Scientist: The starting design is a 68-residue minibinder against nicotinamide-nucleotide adenylyltransferase from Saccharolobus solfataricus.

Target: MSRGLYPGRFQPFHLGHLNVIKWSLERVDELIILVGSSQESHTVTNPFTAGERVEMIRNSLKDVGMDLSRIYIIPMPDILMNNIWAHYVSTYTPKFEVVFARNPLVVRIFKEAGYKVEIPPAFNREKYNSTYIRRLIILNDNWSELVPKPVYKYILEIKGDQRLREIVGTDK

Starting binder: MEEVEYRDLSKRTKDKAMRAIERAERDARSTQESGRIEDDDGNTIYLTIYLAKEGELAGLRLLRRRRR

The two are predicted to dock like this:
Amino acid sequence: MSRGLYPGRFQPFHLGHLNVIKWSLERVDELIILVGSSQESHTVTNPFTAGERVEMIRNSLKDVGMDLSRIYIIPMPDILMNNIWAHYVSTYTPKFEVVFARNPLVVRIFKEAGYKVEIPPAFNREKYNSTYIRRLIILNDNWSELVPKPVYKYILEIKGDQRLREIVGTDK
Amino acid sequence: MEEVEYRDLSKRTKDKAMRAIERAERDARSTQESGRIEDDDGNTIYLTIYLAKEGELAGLRLLRRRRR
Repeated sequence: MSRGLYPGRFQPFHLGHLNVIKWSLERVDELIILVGSSQESHTVTNPFTAGERVEMIRNSLKDVGMDLSRIYIIPMPDILMNNIWAHYVSTYTPKFEVVFARNPLVVRIFKEAGYKVEIPPAFNREKYNSTYIRRLIILNDNWSELVPKPVYKYILEIKGDQRLREIVGTDK
Repeated sequence: MEEVEYRDLSKRTKDKAMRAIERAERDARSTQESGRIEDDDGNTIYLTIYLAKEGELAGLRLLRRRRR
């Protein structure tokens, strides 16, 4: 029984993330989706709470018929010490044998801690990236095709698009 | 001048605005940058680009000056 770790902020969860999850589950029996910066919300770069992000991820995986018994979704607060970050993560997660990450710092930190790291394929990273999606939300442009349908619906239900625009302020 | 919305711009004008935003995110020295582009009708659009501390787009204001 093998288990992988997929860290990300998921602000918001998007189709690139979904594709990495599908790819990862072809390589391991179970996957830990680590929702990083779980303490952050209601800022420009982190508009959604960890609970909201967990909901978006879970709804999206359910929508595509994924076997949720293979999935852990674990929120993780930041710490300011990169040199112990891999150990910190391992303390609060079930054991995992491989890390799926592309971020060079994440890759280096886990490799130095002795973990196997595999870099997932790029899935249209110019469009499927959270910064671009947040930008489109701020600009009130069409972002519906960049995220799973449950993410789009959920953000509108919680008025998360209005939240992000209000954080940046129309009354500055 | 009149305030306009990004979503109401043509695709070509949106592309110009997006490039200005991307330059601001890359090069900014403050939380507010300015820009200027031209729409399809030759009107000048002045951009005020608001940036978060992390350098990411936080807001946009567009003011169009009509050609005479």

How does it sit?

Colleague: All structures and binding changes here are computed, not measured. The binder's Tyr6, Ile21, Leu57 and Leu60 gather around Leu139 on a target helix. Its Glu22 and Glu25 form salt bridges with target Arg135, Lys14 with target Asp141, and Glu56 with target Arg134. The binder loop spanning positions 52 to 57 also meets the target's Val44 and Thr45.

Scientist: Could the binder edits Ile21Trp, Tyr50Asp and Gly59Ile tighten its hold?

Colleague: No, a looser hold is predicted, with no reliable pose. Tryptophan may be too bulky where Ile21 rests on target Leu139, though the other edits could contribute.

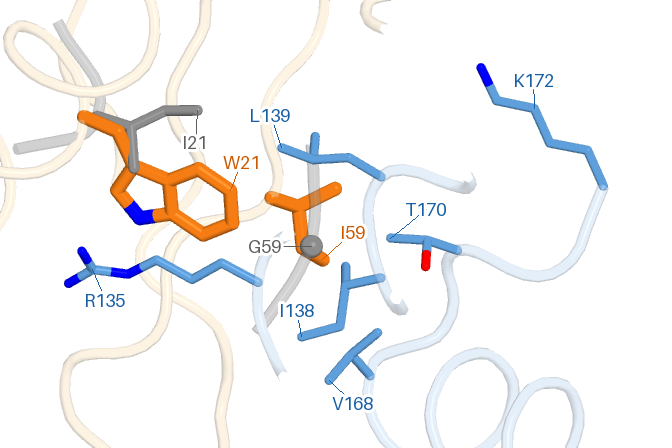
Ile21Trp and Gly59Ile near target Leu139 and Val168, with old side chains gray, new ones orange and target residues blue. Each close-up shows one of several predicted models, with close polar atoms joined by dashes; a bond that most other predictions lack is treated as absent in the text.

Scientist: After Glu25Phe, Glu54Asp and Leu57Gly, does binding go down?

Colleague: Yes, predicted binding falls sharply, and the placement becomes uncertain. Phenylalanine cannot keep Glu25's salt bridge, and glycine removes the side chain lying against target Arg135, Ile138 and Leu139.

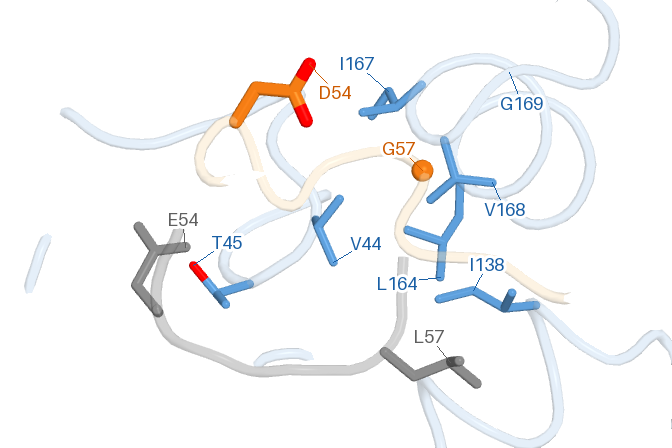
Leu57Gly and Glu54Asp, overlaid on the earlier pose, near target Thr45 and Ile138.

Scientist: Are Lys14Pro, Leu57Phe and Ala58Asp worth making?

Colleague: Probably not; a large loss is predicted, without a dependable pose. Proline removes the charge paired with target Asp141 and may disrupt the binder's helix, while the other edits put bulk and charge into close nonpolar contacts.

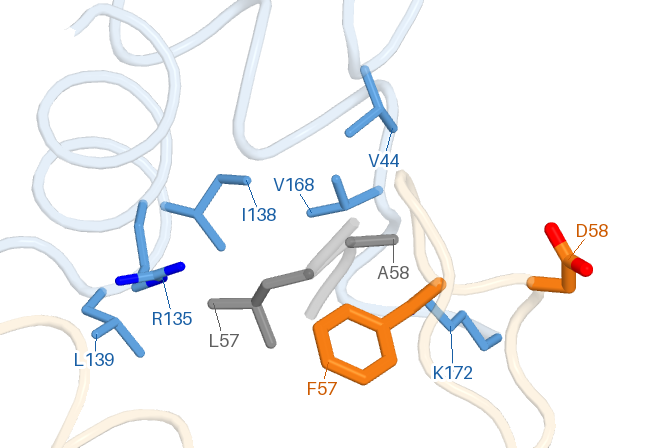
Ala58Asp and Leu57Phe, overlaid on the earlier pose, near target Ile138, Leu139 and Val168.

Scientist: Are Tyr6Thr and Glu54Tyr likely to harm binding?

Colleague: No, they are predicted to be neutral. The binder shifts, and Thr6 keeps target Leu139 while hydrogen bonding to target Asp171. That may offset losing the Lys14 salt bridge and position 54's contact with target Thr45. The start remains the running best.

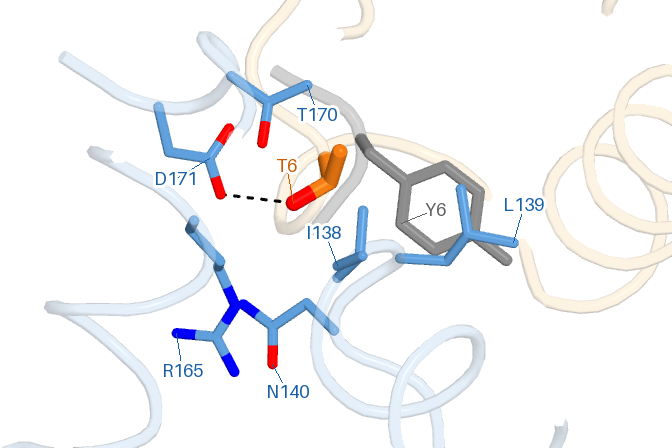
Tyr6Thr near target Leu139, Thr170 and Asp171, with the old binder overlaid on the new pose.

Scientist: Do Glu54Gln and Leu57Ser improve affinity?

Colleague: No, predicted affinity drops steeply, and no convincing pose emerges. Small, polar serine is a poor substitute against target Ile138 and Leu139. Each replacement of Leu57 has accompanied a large loss, suggesting its shape matters.

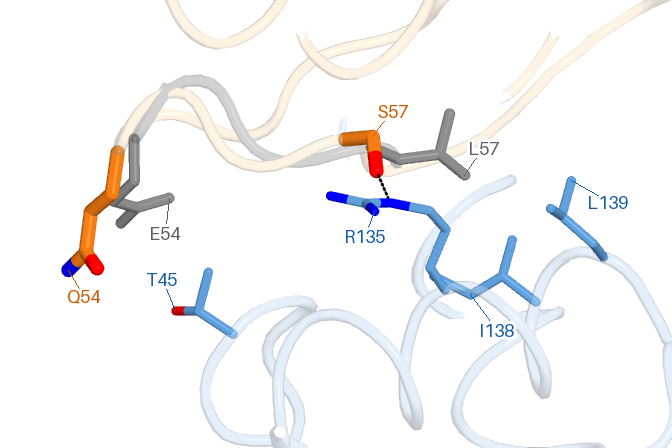
Leu57Ser and Glu54Gln near target Thr45, Ile138 and Leu139.

Scientist: Could Ile21Tyr with Glu54Gln give a tighter hold?

Colleague: No, the modelled hold is far looser and the pose unresolved. Another large ring may crowd target Leu139, though the effect of Glu54Gln, beside target Thr45, cannot be separated out.

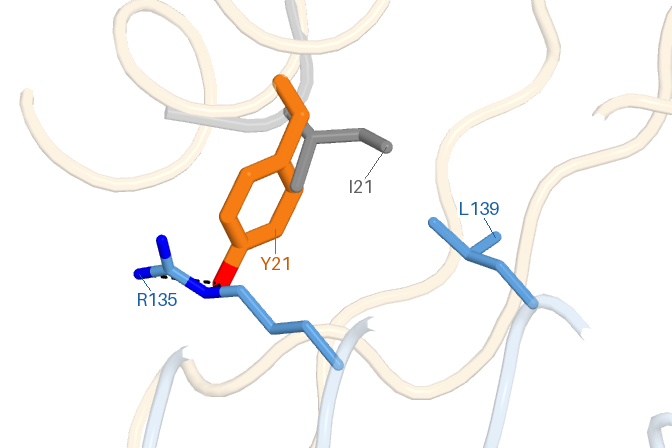
Ile21Tyr beside target Arg135 and Leu139.

Scientist: Does binding fall after Glu25Asp and Glu56Lys?

Colleague: No, it stays level in the prediction. The shorter Asp25 still pairs with target Arg135. Lys56 keeps target Thr45 but loses the bridge to target Arg134, so that bridge seems dispensable here. Neither edit is kept.

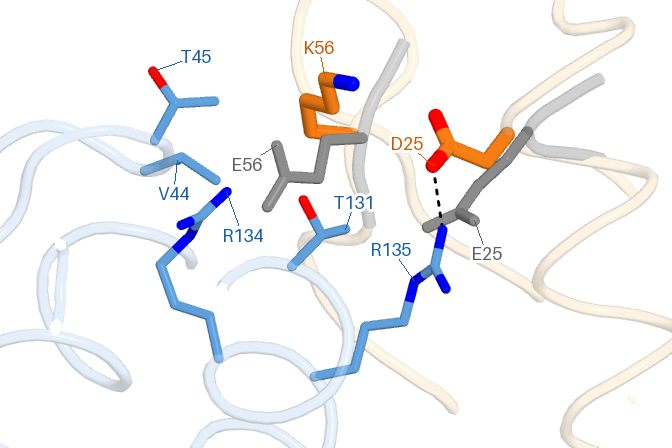
Glu56Lys and Glu25Asp near target Thr45, Arg134 and Arg135.

Scientist: What about Ala52Ser and Gly59Lys? Worth it?

Colleague: Probably, yes; a large gain is predicted, making this variant the running best. Ser52 still sits against target Val44. Gly59 only grazed target Val168, whereas Lys59 packs against it as the binder's Ala58 lets go. Lysine's long hydrocarbon stem may suit that surface, but either edit could be responsible.

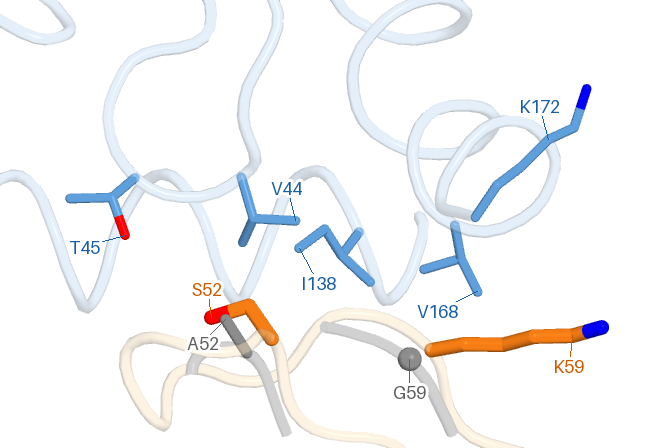
Ala52Ser and Gly59Lys near target Val44, Ile138 and Val168.

Scientist: Are Tyr6Pro, Arg7Asn and Glu54Gln likely to be harmful?

Colleague: Yes, very harmful in the prediction. Asn7 gains a hydrogen bond to target Asn140, but Pro6 lacks tyrosine's contact with target Asp141. The binder shifts, losing the Lys14 salt bridge and Ser52's contact with target Val44, which may outweigh the new interactions.

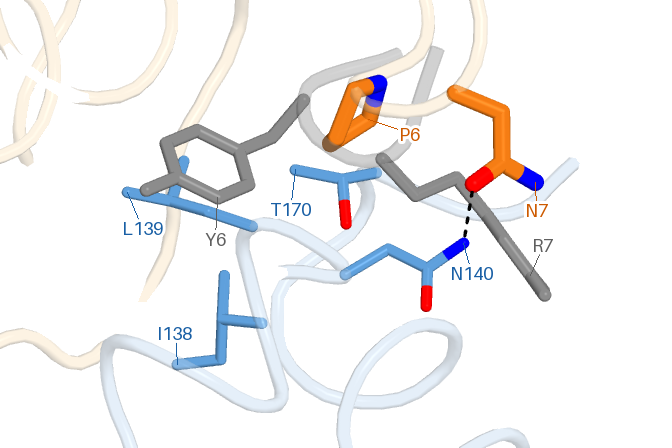
Tyr6Pro and Arg7Asn near target Leu139 and Asn140, with the old binder overlaid on the new pose.

Scientist: Do Tyr6Trp, Ile21Leu and Glu22Gly raise affinity?

Colleague: No, computed affinity drops greatly. Trp6 adds a hydrogen bond to target Asp141, but Leu21 loses target Leu139. Gly22 gives up the bridge to target Arg135 and may also loosen the binder's helix.

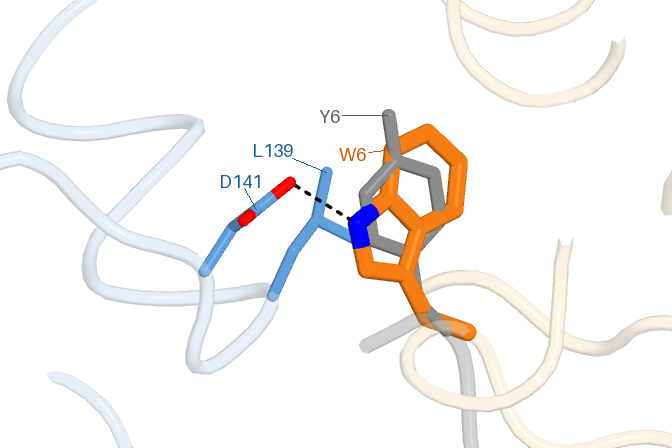
Tyr6Trp beside target Leu139 and Asp141.

Scientist: Could Tyr6Phe, Met18Glu and Ser52Ile tighten the hold?

Colleague: No, a much looser hold is predicted. Phe6 and Ile52 keep their predecessors' partners. Met18 lay against target Tyr132 and Arg135, which Glu18 hardly reaches, and Leu57 also loses that arginine. Weaker packing there is a plausible cause.

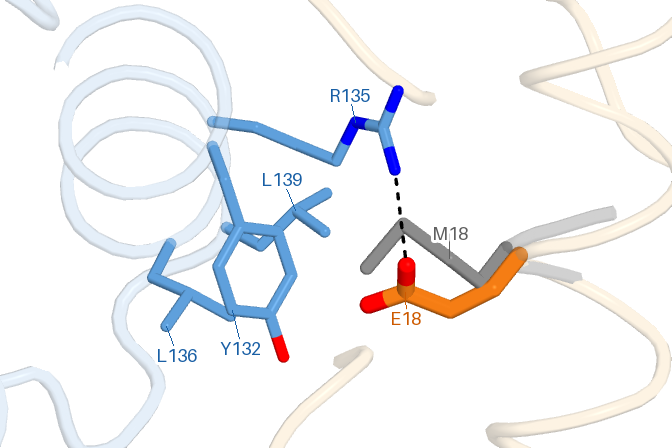
Met18Glu near target Tyr132, Arg135 and Leu136.

Scientist: After Asp27Glu and Gly35Ala, does binding go down?

Colleague: No, predicted binding stays level. Neither position holds a lasting contact with the target, before or after. The running best is unchanged.

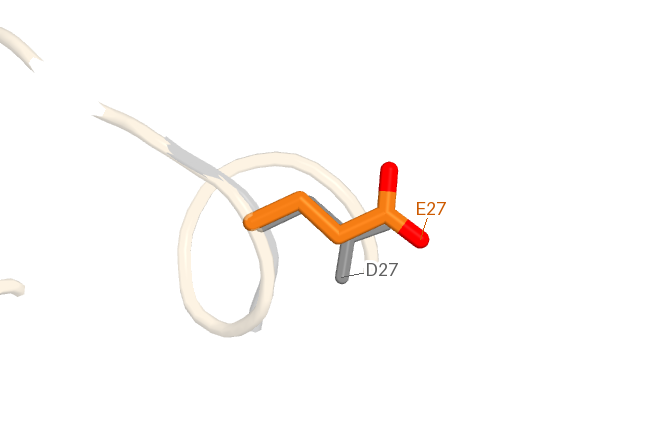
Asp27Glu, with no target residue close enough to draw.

Scientist: Is Arg7Leu with Glu25Asp worth making?

Colleague: Probably not; binding is predicted to fall sharply. Leu7 still meets target Asn140 and Asp25 still bridges to target Arg135, though Ile21 slips off target Leu139. That slip also occurred in the neutral variant containing Glu25Asp, so the contacts leave this loss largely unexplained.

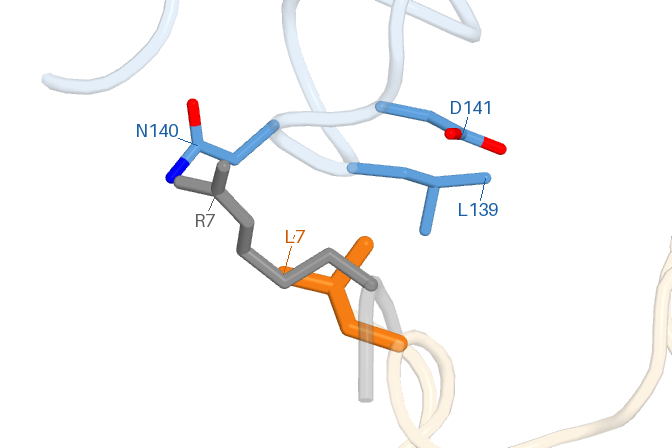
Arg7Leu near target Leu139, Asn140 and Asp141.

Scientist: Are Arg29Ser, Thr44Glu and Glu54Asp likely to do harm?

Colleague: No, the prediction is neutral. Binder positions 29 and 44 do not engage the target. Asp54 turns a glancing contact with target Thr45 into a hydrogen bond, without evident benefit, and the edits are not kept.

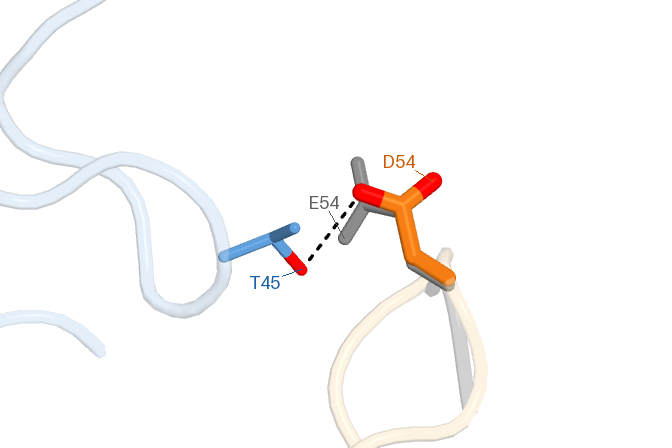
Glu54Asp beside target Thr45.

Scientist: Do Glu22Met, Ala28Gly and Lys53Pro improve affinity?

Colleague: Yes, predicted affinity improves, and this becomes the running best. Met22 only brushes target Arg135, giving up the salt bridge, while the binder's Arg7 gains target Asp141 and Ala58 regains target Val168. Gly28 and Pro53 make no steady target contact. They might help the loops settle, but the cause is unclear.

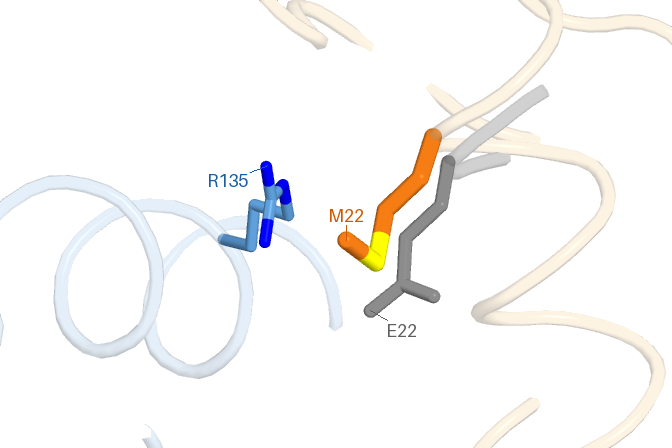
Glu22Met beside target Arg135.

Scientist: Could Tyr6Ile, Glu25Asp and Ala58Arg give a tighter hold?

Colleague: No, the predicted hold is far looser, with no trustworthy pose. Arginine may not fit where Ala58 meets target Val168, and isoleucine removes the ring lying across target Leu139 and Asp141.

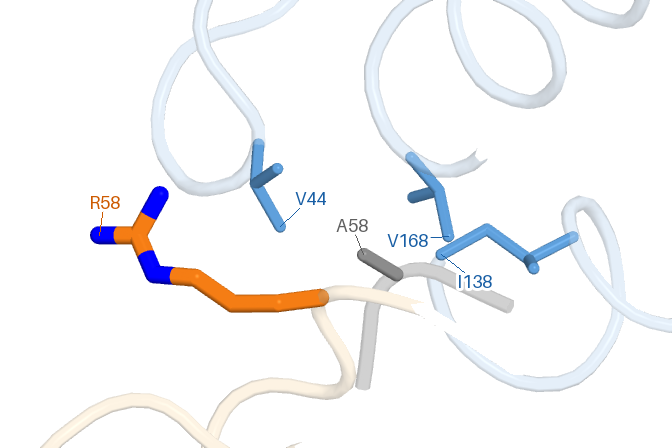
Ala58Arg near target Val44, Ile138 and Val168.

Scientist: Does binding drop after Tyr6Thr and Lys59Val?

Colleague: Yes, steeply in the prediction, and the binder has no clear placement. Tyr6Thr was tolerated earlier, casting suspicion on shortening Lys59 beside target Val168, though the surrounding design now differs.

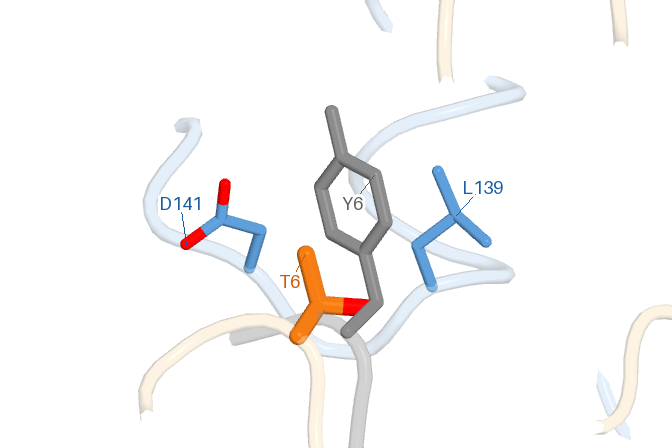
Tyr6Thr, overlaid on the earlier pose, beside target Leu139 and Asp141.

Scientist: Would Met18Trp, Glu56Tyr and Lys59Phe be worthwhile?

Colleague: Probably not; a large fall in binding is predicted. All the new rings touch the target, with Trp18 also reaching target Leu139 and Phe59 retaining target Val168. However, Tyr56 loses the hydrogen bond to target Thr45 and the bridge to target Arg134. Added bulk apparently does not ensure a better fit.

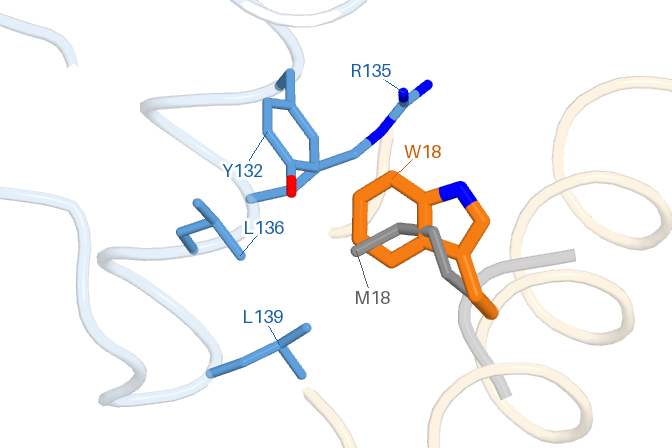
Met18Trp near target Tyr132, Arg135 and Leu139.

Scientist: Are Glu38Thr, Leu60Ala and Leu62Phe likely to be harmful?

Colleague: No, they are predicted to help, and all are kept. Ala60 largely withdraws from target Leu139, while position 62, previously without a steady contact, now sets a phenylalanine against it. The smaller residue may make room for the ring along the same strand. Thr38 stays clear of the target.

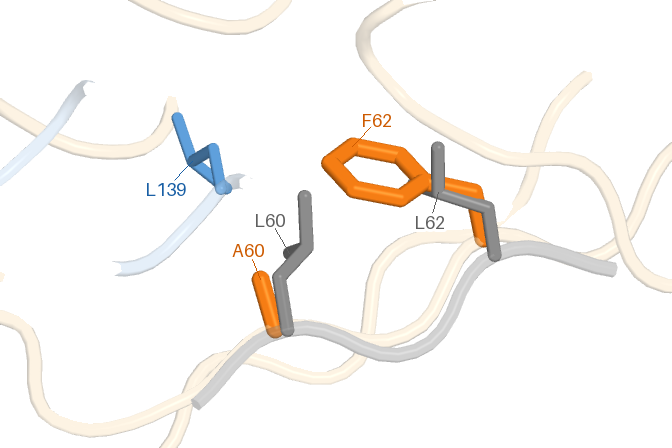
Leu60Ala and Leu62Phe beside target Leu139.

Scientist: Which design is best overall?

Colleague: That variant, which combines Glu22Met, Ala28Gly, Glu38Thr, Ala52Ser, Lys53Pro, Gly59Lys, Leu60Ala and Leu62Phe. Its interface is confidently modelled, and its predicted binding is far better than the start's.

Final binder: MEEVEYRDLSKRTKDKAMRAIMRAERDGRSTQESGRITDDDGNTIYLTIYLSPEGELAKARFLRRRRR

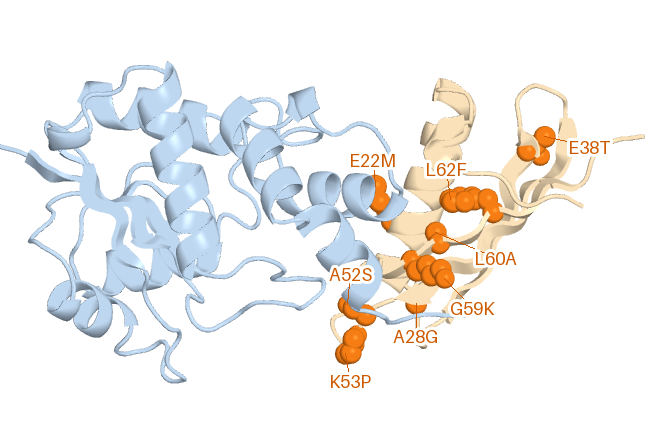
The final complex, with the target pale blue, the binder pale orange and side chains that differ from the start as orange spheres.

Scientist: What does this target want from a binder?

Colleague: The predictions favor close, largely nonpolar packing around target Leu139, supplied by the binder's Tyr6, Ile21, Leu57 and Phe62, with a small residue at 60. They favor flexible Met18 against target Tyr132 and Arg135, an acid at 25 for that arginine, and basic Arg7 and Lys14 near target Asp141. Ser52 and Glu56 cover the target's Val44 and Thr45. Lys59 also looks worth keeping, although it makes no steady contact in the final model.

They disfavor replacing Leu57, putting large rings at 21, or placing a charge at 58. Extra hydrogen bonds do not guarantee a gain, and the salt bridge from position 22 appears expendable. Because the edits came in groups, each preference for a single position remains an inference.